# Replacements in a minibinder against a YCII-related protein

The target is a YCII-related domain-containing protein from Actinomycetota.

Target sequence: MPQAGKSHLVIMFTVGPDDVAEGDRIFASHGEFMKGHPREGDVALLGYSVSKGPELSNPMDANSEPTGNTTFVVDEYYESPAGITRHWQDTTENWPEMSSSAPAWFAKATIVTLHNGTVVQAL

Starting binder: SLEELRELAREGMREMARNPDPEVLMKRVGDVLIFLSKKDGTVIASIIPRSGEILETLTYDLRNQ

Folding the sequences together gives this model.
Amino acid sequence: MPQAGKSHLVIMFTVGPDDVAEGDRIFASHGEFMKGHPREGDVALLGYSVSKGPELSNPMDANSEPTGNTTFVVDEYYESPAGITRHWQDTTENWPEMSSSAPAWFAKATIVTLHNGTVVQAL
Amino acid sequence: SLEELRELAREGMREMARNPDPEVLMKRVGDVLIFLSKKDGTVIASIIPRSGEILETLTYDLRNQ
Repeated sequence: MPQAGKSHLVIMFTVGPDDVAEGDRIFASHGEFMKGHPREGDVALLGYSVSKGPELSNPMDANSEPTGNTTFVVDEYYESPAGITRHWQDTTENWPEMSSSAPAWFAKATIVTLHNGTVVQAL
Repeated sequence: SLEELRELAREGMREMARNPDPEVLMKRVGDVLIFLSKKDGTVIASIIPRSGEILETLTYDLRNQ
């Protein structure tokens, strides 16, 4: 569960309809890779999810027209910033997609990132 | 231009060489992604337009500092 003071990495990827299936494949692979992250100690992964949904033409209106694009949101909570550092080290060493297909897919996306977040409110 | 993109890629590689923390660095320049990562003592920078086709890859050996 997210807790105030814990570390948070969030990356949002928005892609066109032709690129959704590759996103699905990439994040299924990413989910398997993330199972290797420690769950205890100061590098611990506290929570991980990837969510997917339609991009809307007015981000302030949940009933606005879909754009045709899809947004993927990667959420990763860590005990401390050391967990984020460990995550990127593990990603470059142990997630094969990072040195193959993932950068090409990233280039197709509009990306918004919170790299070094601190949880300020949590329930 | 491609030469401006190369210079931005080199700047990113120098930044990664000076700073131990970022293992990955992404720079968006218009419709082009400059994707940088560290692996095995090397920084690799790829210049990738929105099509996903890598135009150019640059490398920098951190062990030569």

All structures and binding effects described here are predicted by computation, not measured.

## Step 1: E to D at position 23, L to E at 33, I to S at 48, R to Q at 50

Q: What happens when two hydrophobic strand residues turn polar and two loop residues shorten?

A: The variant scores below the starting binder, which remains the parent sequence. Binder E23 originally meets target W88 and Q89, L33 and I48 together cover target P103, F106 and A107, and R50 meets target K108. The variant has no reliable placement, perhaps because that hydrophobic cover is gone.

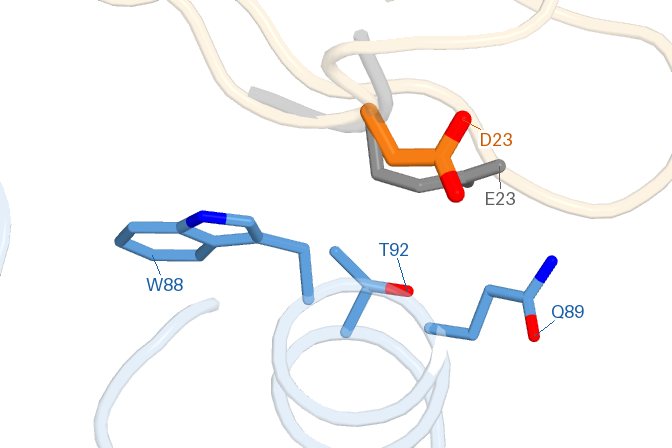
E to D at position 23, overlaid on the parent pose near target W88, Q89 and T92, with the old side chain gray, the new orange and target residues blue. Each close-up shows one of several predicted models, with close polar atoms joined by dashes; a bond that most other predictions lack is treated as absent in the text.

## Step 2: L to R at position 33

Q: How does arginine fare in the binder's second strand?

A: Predicted affinity falls, and the binding pose becomes uncertain. Binder L33 rests against target F106 and A107, a nonpolar surface that probably offers little compensation for burying a charge.

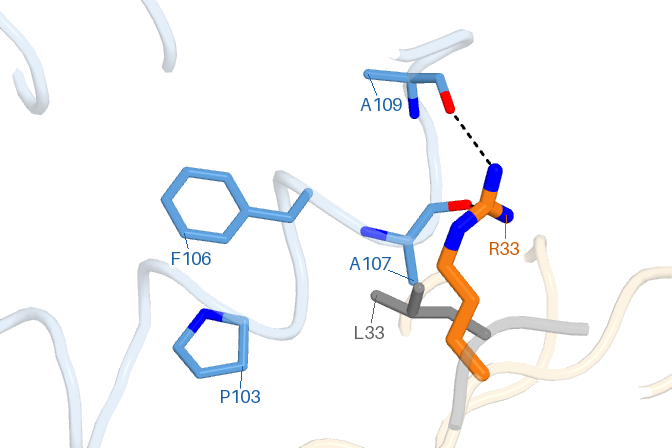
L to R at position 33, beside target P103, F106, A107 and A109.

## Step 3: S to A at position 51

Q: What does removing a loop hydroxyl do?

A: It is predicted to be deleterious, leaving no dependable pose. Binder S51 only grazes target K108, so the contacts do not explain the result.

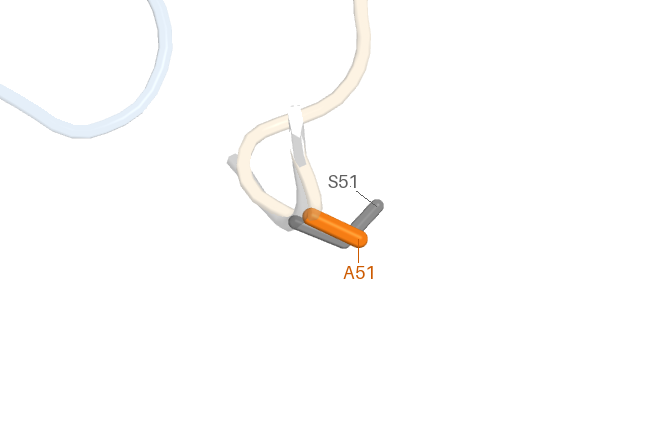
S to A at position 51, with no target residue close enough to draw.

## Step 4: S to D at position 51, G to I at 52

Q: What if that loop gains an acid and a branched side chain?

A: This pair scores below the parent sequence and cannot be placed reliably. Both original residues brush target K108, and binder G52 also skims target A104 and A107. Losing glycine's flexibility could matter, but neither replacement is tested alone.

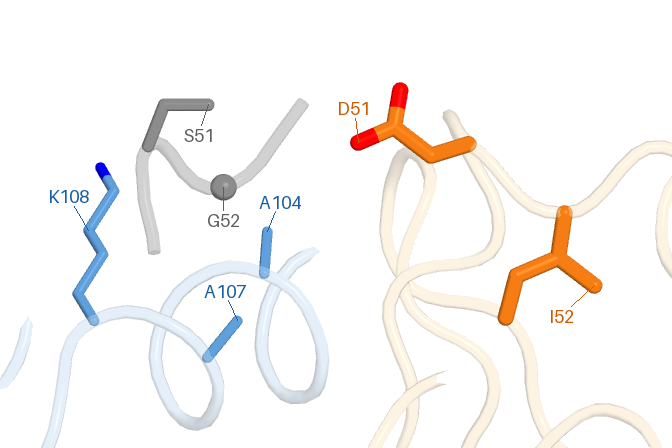
S to D at position 51 and G to I at 52, overlaid near target A104, A107 and K108.

## Step 5: F to Y at position 35, R to H at 50

Q: How do an extra hydroxyl in the second strand and a loop histidine fare?

A: Predicted affinity falls, with the pose unresolved. Binder F35 lies against target M98, P103 and F106, where a hydroxyl may lack a partner. Histidine may also be too short to reproduce binder R50's hydrogen bond to the target K108 backbone.

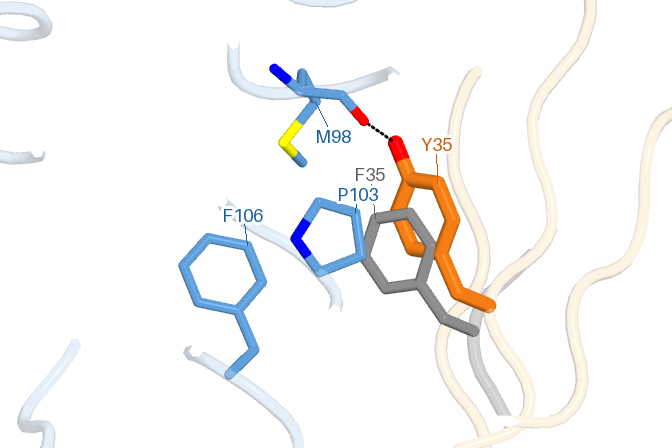
F to Y at position 35, among target M98, P103 and F106.

## Step 6: L to N at position 33, R to A at 50

Q: What about a neutral amide in that strand and a small loop residue?

A: The combination scores below the parent sequence, without a trustworthy pose. Alanine removes most of the side chain that meets target K108, while asparagine puts polarity where leucine covers target F106 and A107. Acidic, basic and neutral polar replacements at binder position 33 all accompany declines, suggesting a hydrophobic preference.

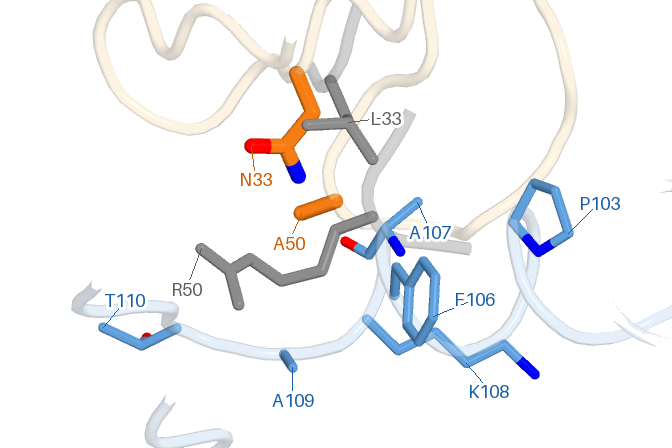
L to N at position 33 and R to A at 50, near target F106, A107 and K108.

## Step 7: M to Q at position 13, L to V at 25, T to V at 57, T to P at 59

Q: What comes of replacements spread across the helix, two strands and a loop?

A: They are predicted to be deleterious, and the binder's placement is uncertain. None of the original residues steadily touches the target, so an effect on the binder's own fold is one possibility.

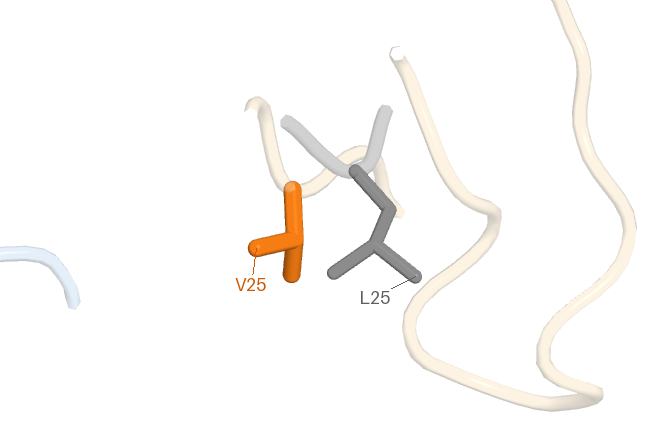
L to V at position 25, overlaid on the parent pose with no target residue nearby.

## Step 8: E to F at position 23

Q: What happens when a loop acid becomes aromatic?

A: Predicted affinity rises, and this variant becomes the parent sequence. Binder F23 meets target W88 and Q89 as glutamate does, but a nonpolar ring probably suits the tryptophan better. The backbone of binder K38 also gains a hydrogen bond to target T92.

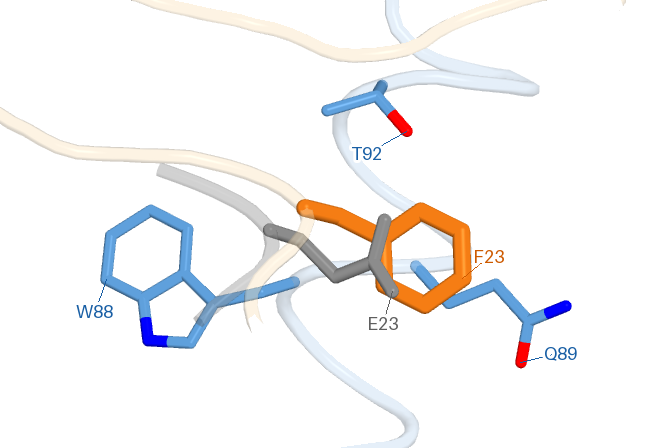
E to F at position 23, beside target W88, Q89 and T92.

## Step 9: R to H at position 28, I to M at 48, R to Q at 50, G to D at 52

Q: What if two arginines go, while a strand gains methionine and a loop gains aspartate?

A: The result scores far below the parent sequence, with no credible pose. Binder R28, in the first strand, hydrogen-bonds to the backbone of target F106, A107 and A109, a reach histidine is unlikely to match. Disturbing binder I48 against target P103, A104 and A107, or binder R50 against target K108 and T110, may contribute.

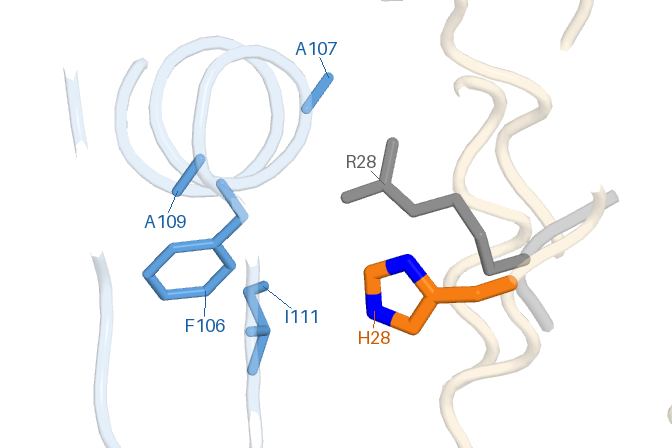
R to H at position 28, near target F106, A107, A109 and I111.

## Step 10: F to L at position 23, K to I at 39, R to I at 50, S to Y at 51

Q: How do three aliphatic side chains and a tyrosine fare?

A: Predicted affinity falls sharply, and no pose is dependable. The binder gives up its ring beside target W88 and the arginine that bonds to target T110, either of which could be costly. Binder K39 and S51 make only glancing contacts beforehand.

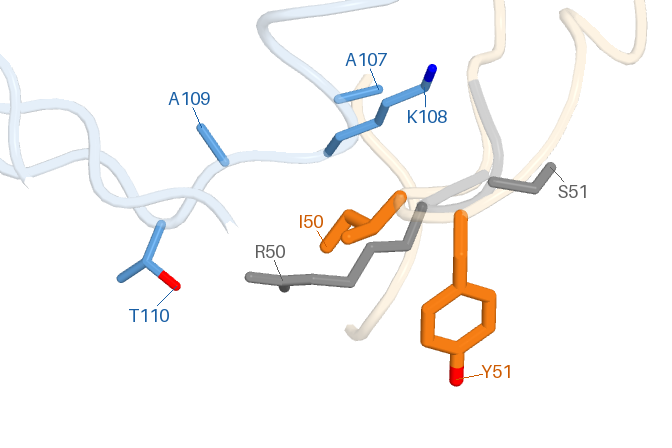
R to I at position 50 and S to Y at 51, overlaid near target A107 through T110.

## Step 11: P to D at position 22, Y to L at 60

Q: What follows from replacing a proline and a tyrosine in loops?

A: Predicted affinity rises sharply, and both replacements join the parent sequence. Neither position steadily contacts the target, before or after, but binder D21 now meets target T85 and binder V24 reaches target M98. Removing proline's backbone constraint may let these neighbours settle, although the effect cannot be assigned to either replacement.

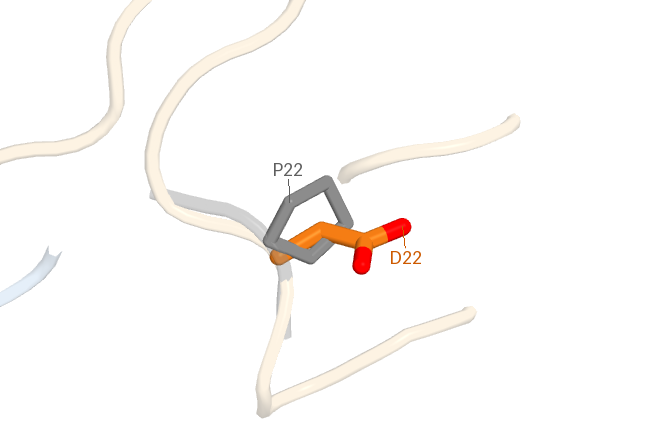
P to D at position 22, with no target residue close enough to draw.

## Step 12: D to E at position 21, V to I at 24, R to N at 28, G to R at 52

Q: What if three side chains grow while a first-strand arginine shortens?

A: The set is predicted to be strongly deleterious, leaving the pose in doubt. Asparagine probably cannot span the backbone of target F106, A107 and A109 as arginine does. The parent sequence's contacts with target T85, W88 and M98 may also be disturbed.

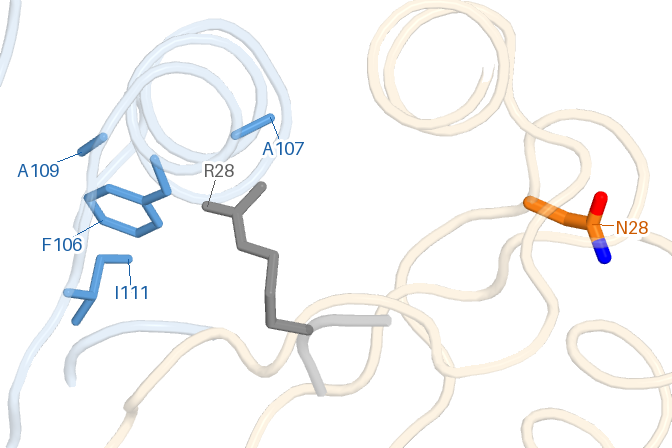
R to N at position 28, overlaid near target F106, A107, A109 and I111.

## Step 13: M to Q at position 26, P to W at 49

Q: How do a first-strand amide and a third-strand tryptophan compare with the parent sequence?

A: They score below it. Binder M26 leans on target F106, whereas Q26 merely brushes target I111, suggesting a loss of useful hydrophobic packing. Binder W49, like proline, only grazes target A107. Binder V24 also loses target M98, and binder R50 loses its bond to the target K108 backbone.

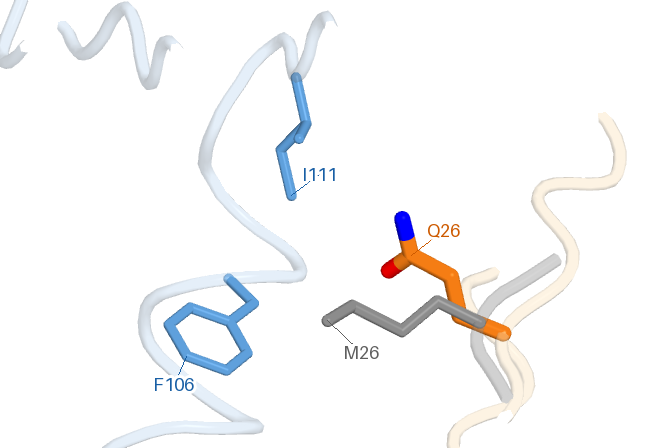
M to Q at position 26, beside target F106 and I111.

## Step 14: D to T at position 21, V to I at 24, R to H at 28, S to A at 37

Q: What results from one loop replacement and three across the first two strands?

A: Predicted affinity falls steeply. Binder T21 keeps target T85, binder I24 adds target T92 to W88 and M98, and binder position 37 still grazes target T92. However, binder H28 loses all of arginine's backbone hydrogen bonds, M26 leaves target F106, and R50 stops bonding to target K108. Every variant lacking R28 drops heavily, which implicates it without isolating it.

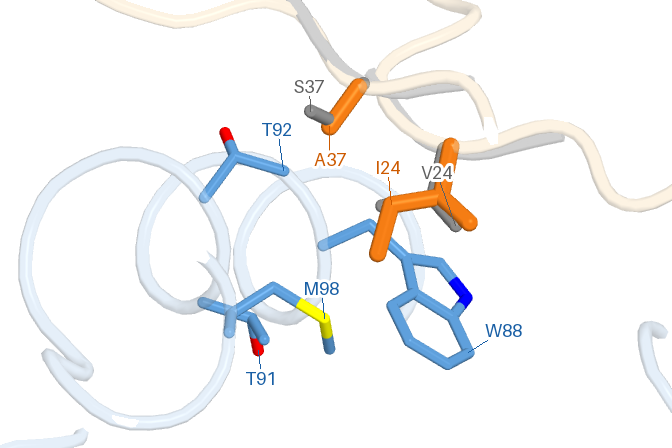
V to I at position 24 and S to A at 37, near target W88, T92 and M98.

## Step 15: R to I at position 50

Q: What does this loop replacement do alone?

A: It scores far below the parent sequence and has no reliable pose. Binder R50 lies along target K108 and hydrogen-bonds to its backbone. Short, branched isoleucine has no side-chain donor, so reach and polarity both plausibly matter.

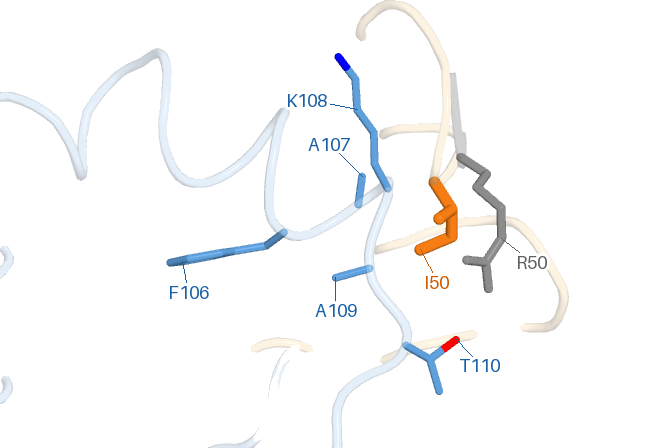
R to I at position 50, overlaid near target F106 through T110.

## Step 16: D to N at position 40, S to K at 46, P to A at 49, T to P at 59

Q: What if the third strand gains lysine and loses proline, alongside two loop replacements?

A: The set is predicted to be beneficial and is kept. Unlike serine, binder K46 reaches the backbone of target S99 with a hydrogen bond, a plausible contributor. Binder N40 now brushes target E93, position 49 still grazes target A107, and position 59 has no steady contact. Binder I48 gains target A104, while F35 loses target F106. Binder R50 stays against target K108 without its hydrogen bond, so that bond alone seems insufficient to explain step 15.

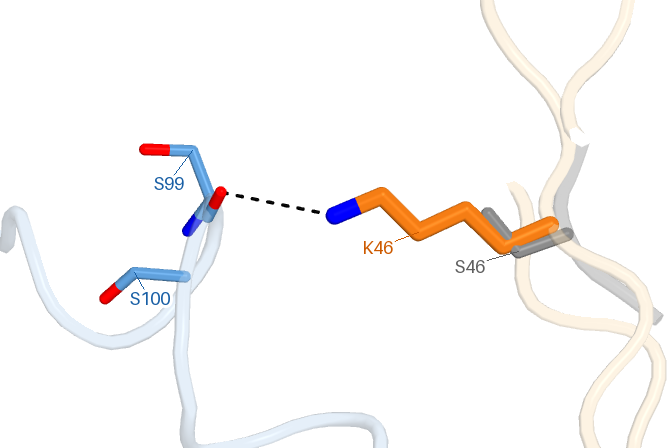
S to K at position 46, beside target S99 and S100.

## The resulting design and what the predictions favor

The best design combines steps 8, 11 and 16 and scores far above the start, with a confidently predicted interface.

Final binder: SLEELRELAREGMREMARNPDDFVLMKRVGDVLIFLSKKNGTVIAKIIARSGEILETLPLDLRNQ

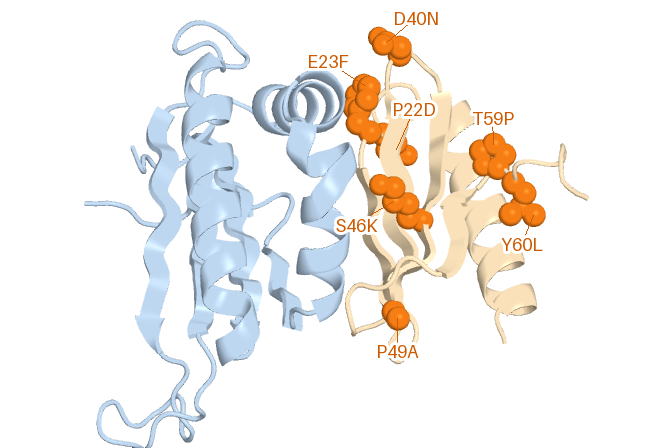
The whole final complex, with the target pale blue, the binder pale orange and side chains that differ from the start as orange spheres.

The predictions favor hydrophobic cover over the target's helical surface. Aromatic binder F23 meets target T85, W88 and Q89, with D21 also against target T85. Nonpolar binder V24, M26, L33, F35 and I48 together cover target W88, M98, P103, A104, F106 and A107.

They also favor long, basic binder side chains: R28 bonding to the backbone of target F106, A107 and A109, R50 lying along target K108, and possibly K46 reaching target S99. Binder K38 bonds through its backbone to target T92, while K39 meets target T92 and E93. Binder D22 and L60 are favored as a pair despite lacking steady contacts.

The predictions argue against polar residues in the hydrophobic patch, shorter replacements for binder R28 or R50, and assuming that a lightly contacting loop residue such as binder S51 is free to change.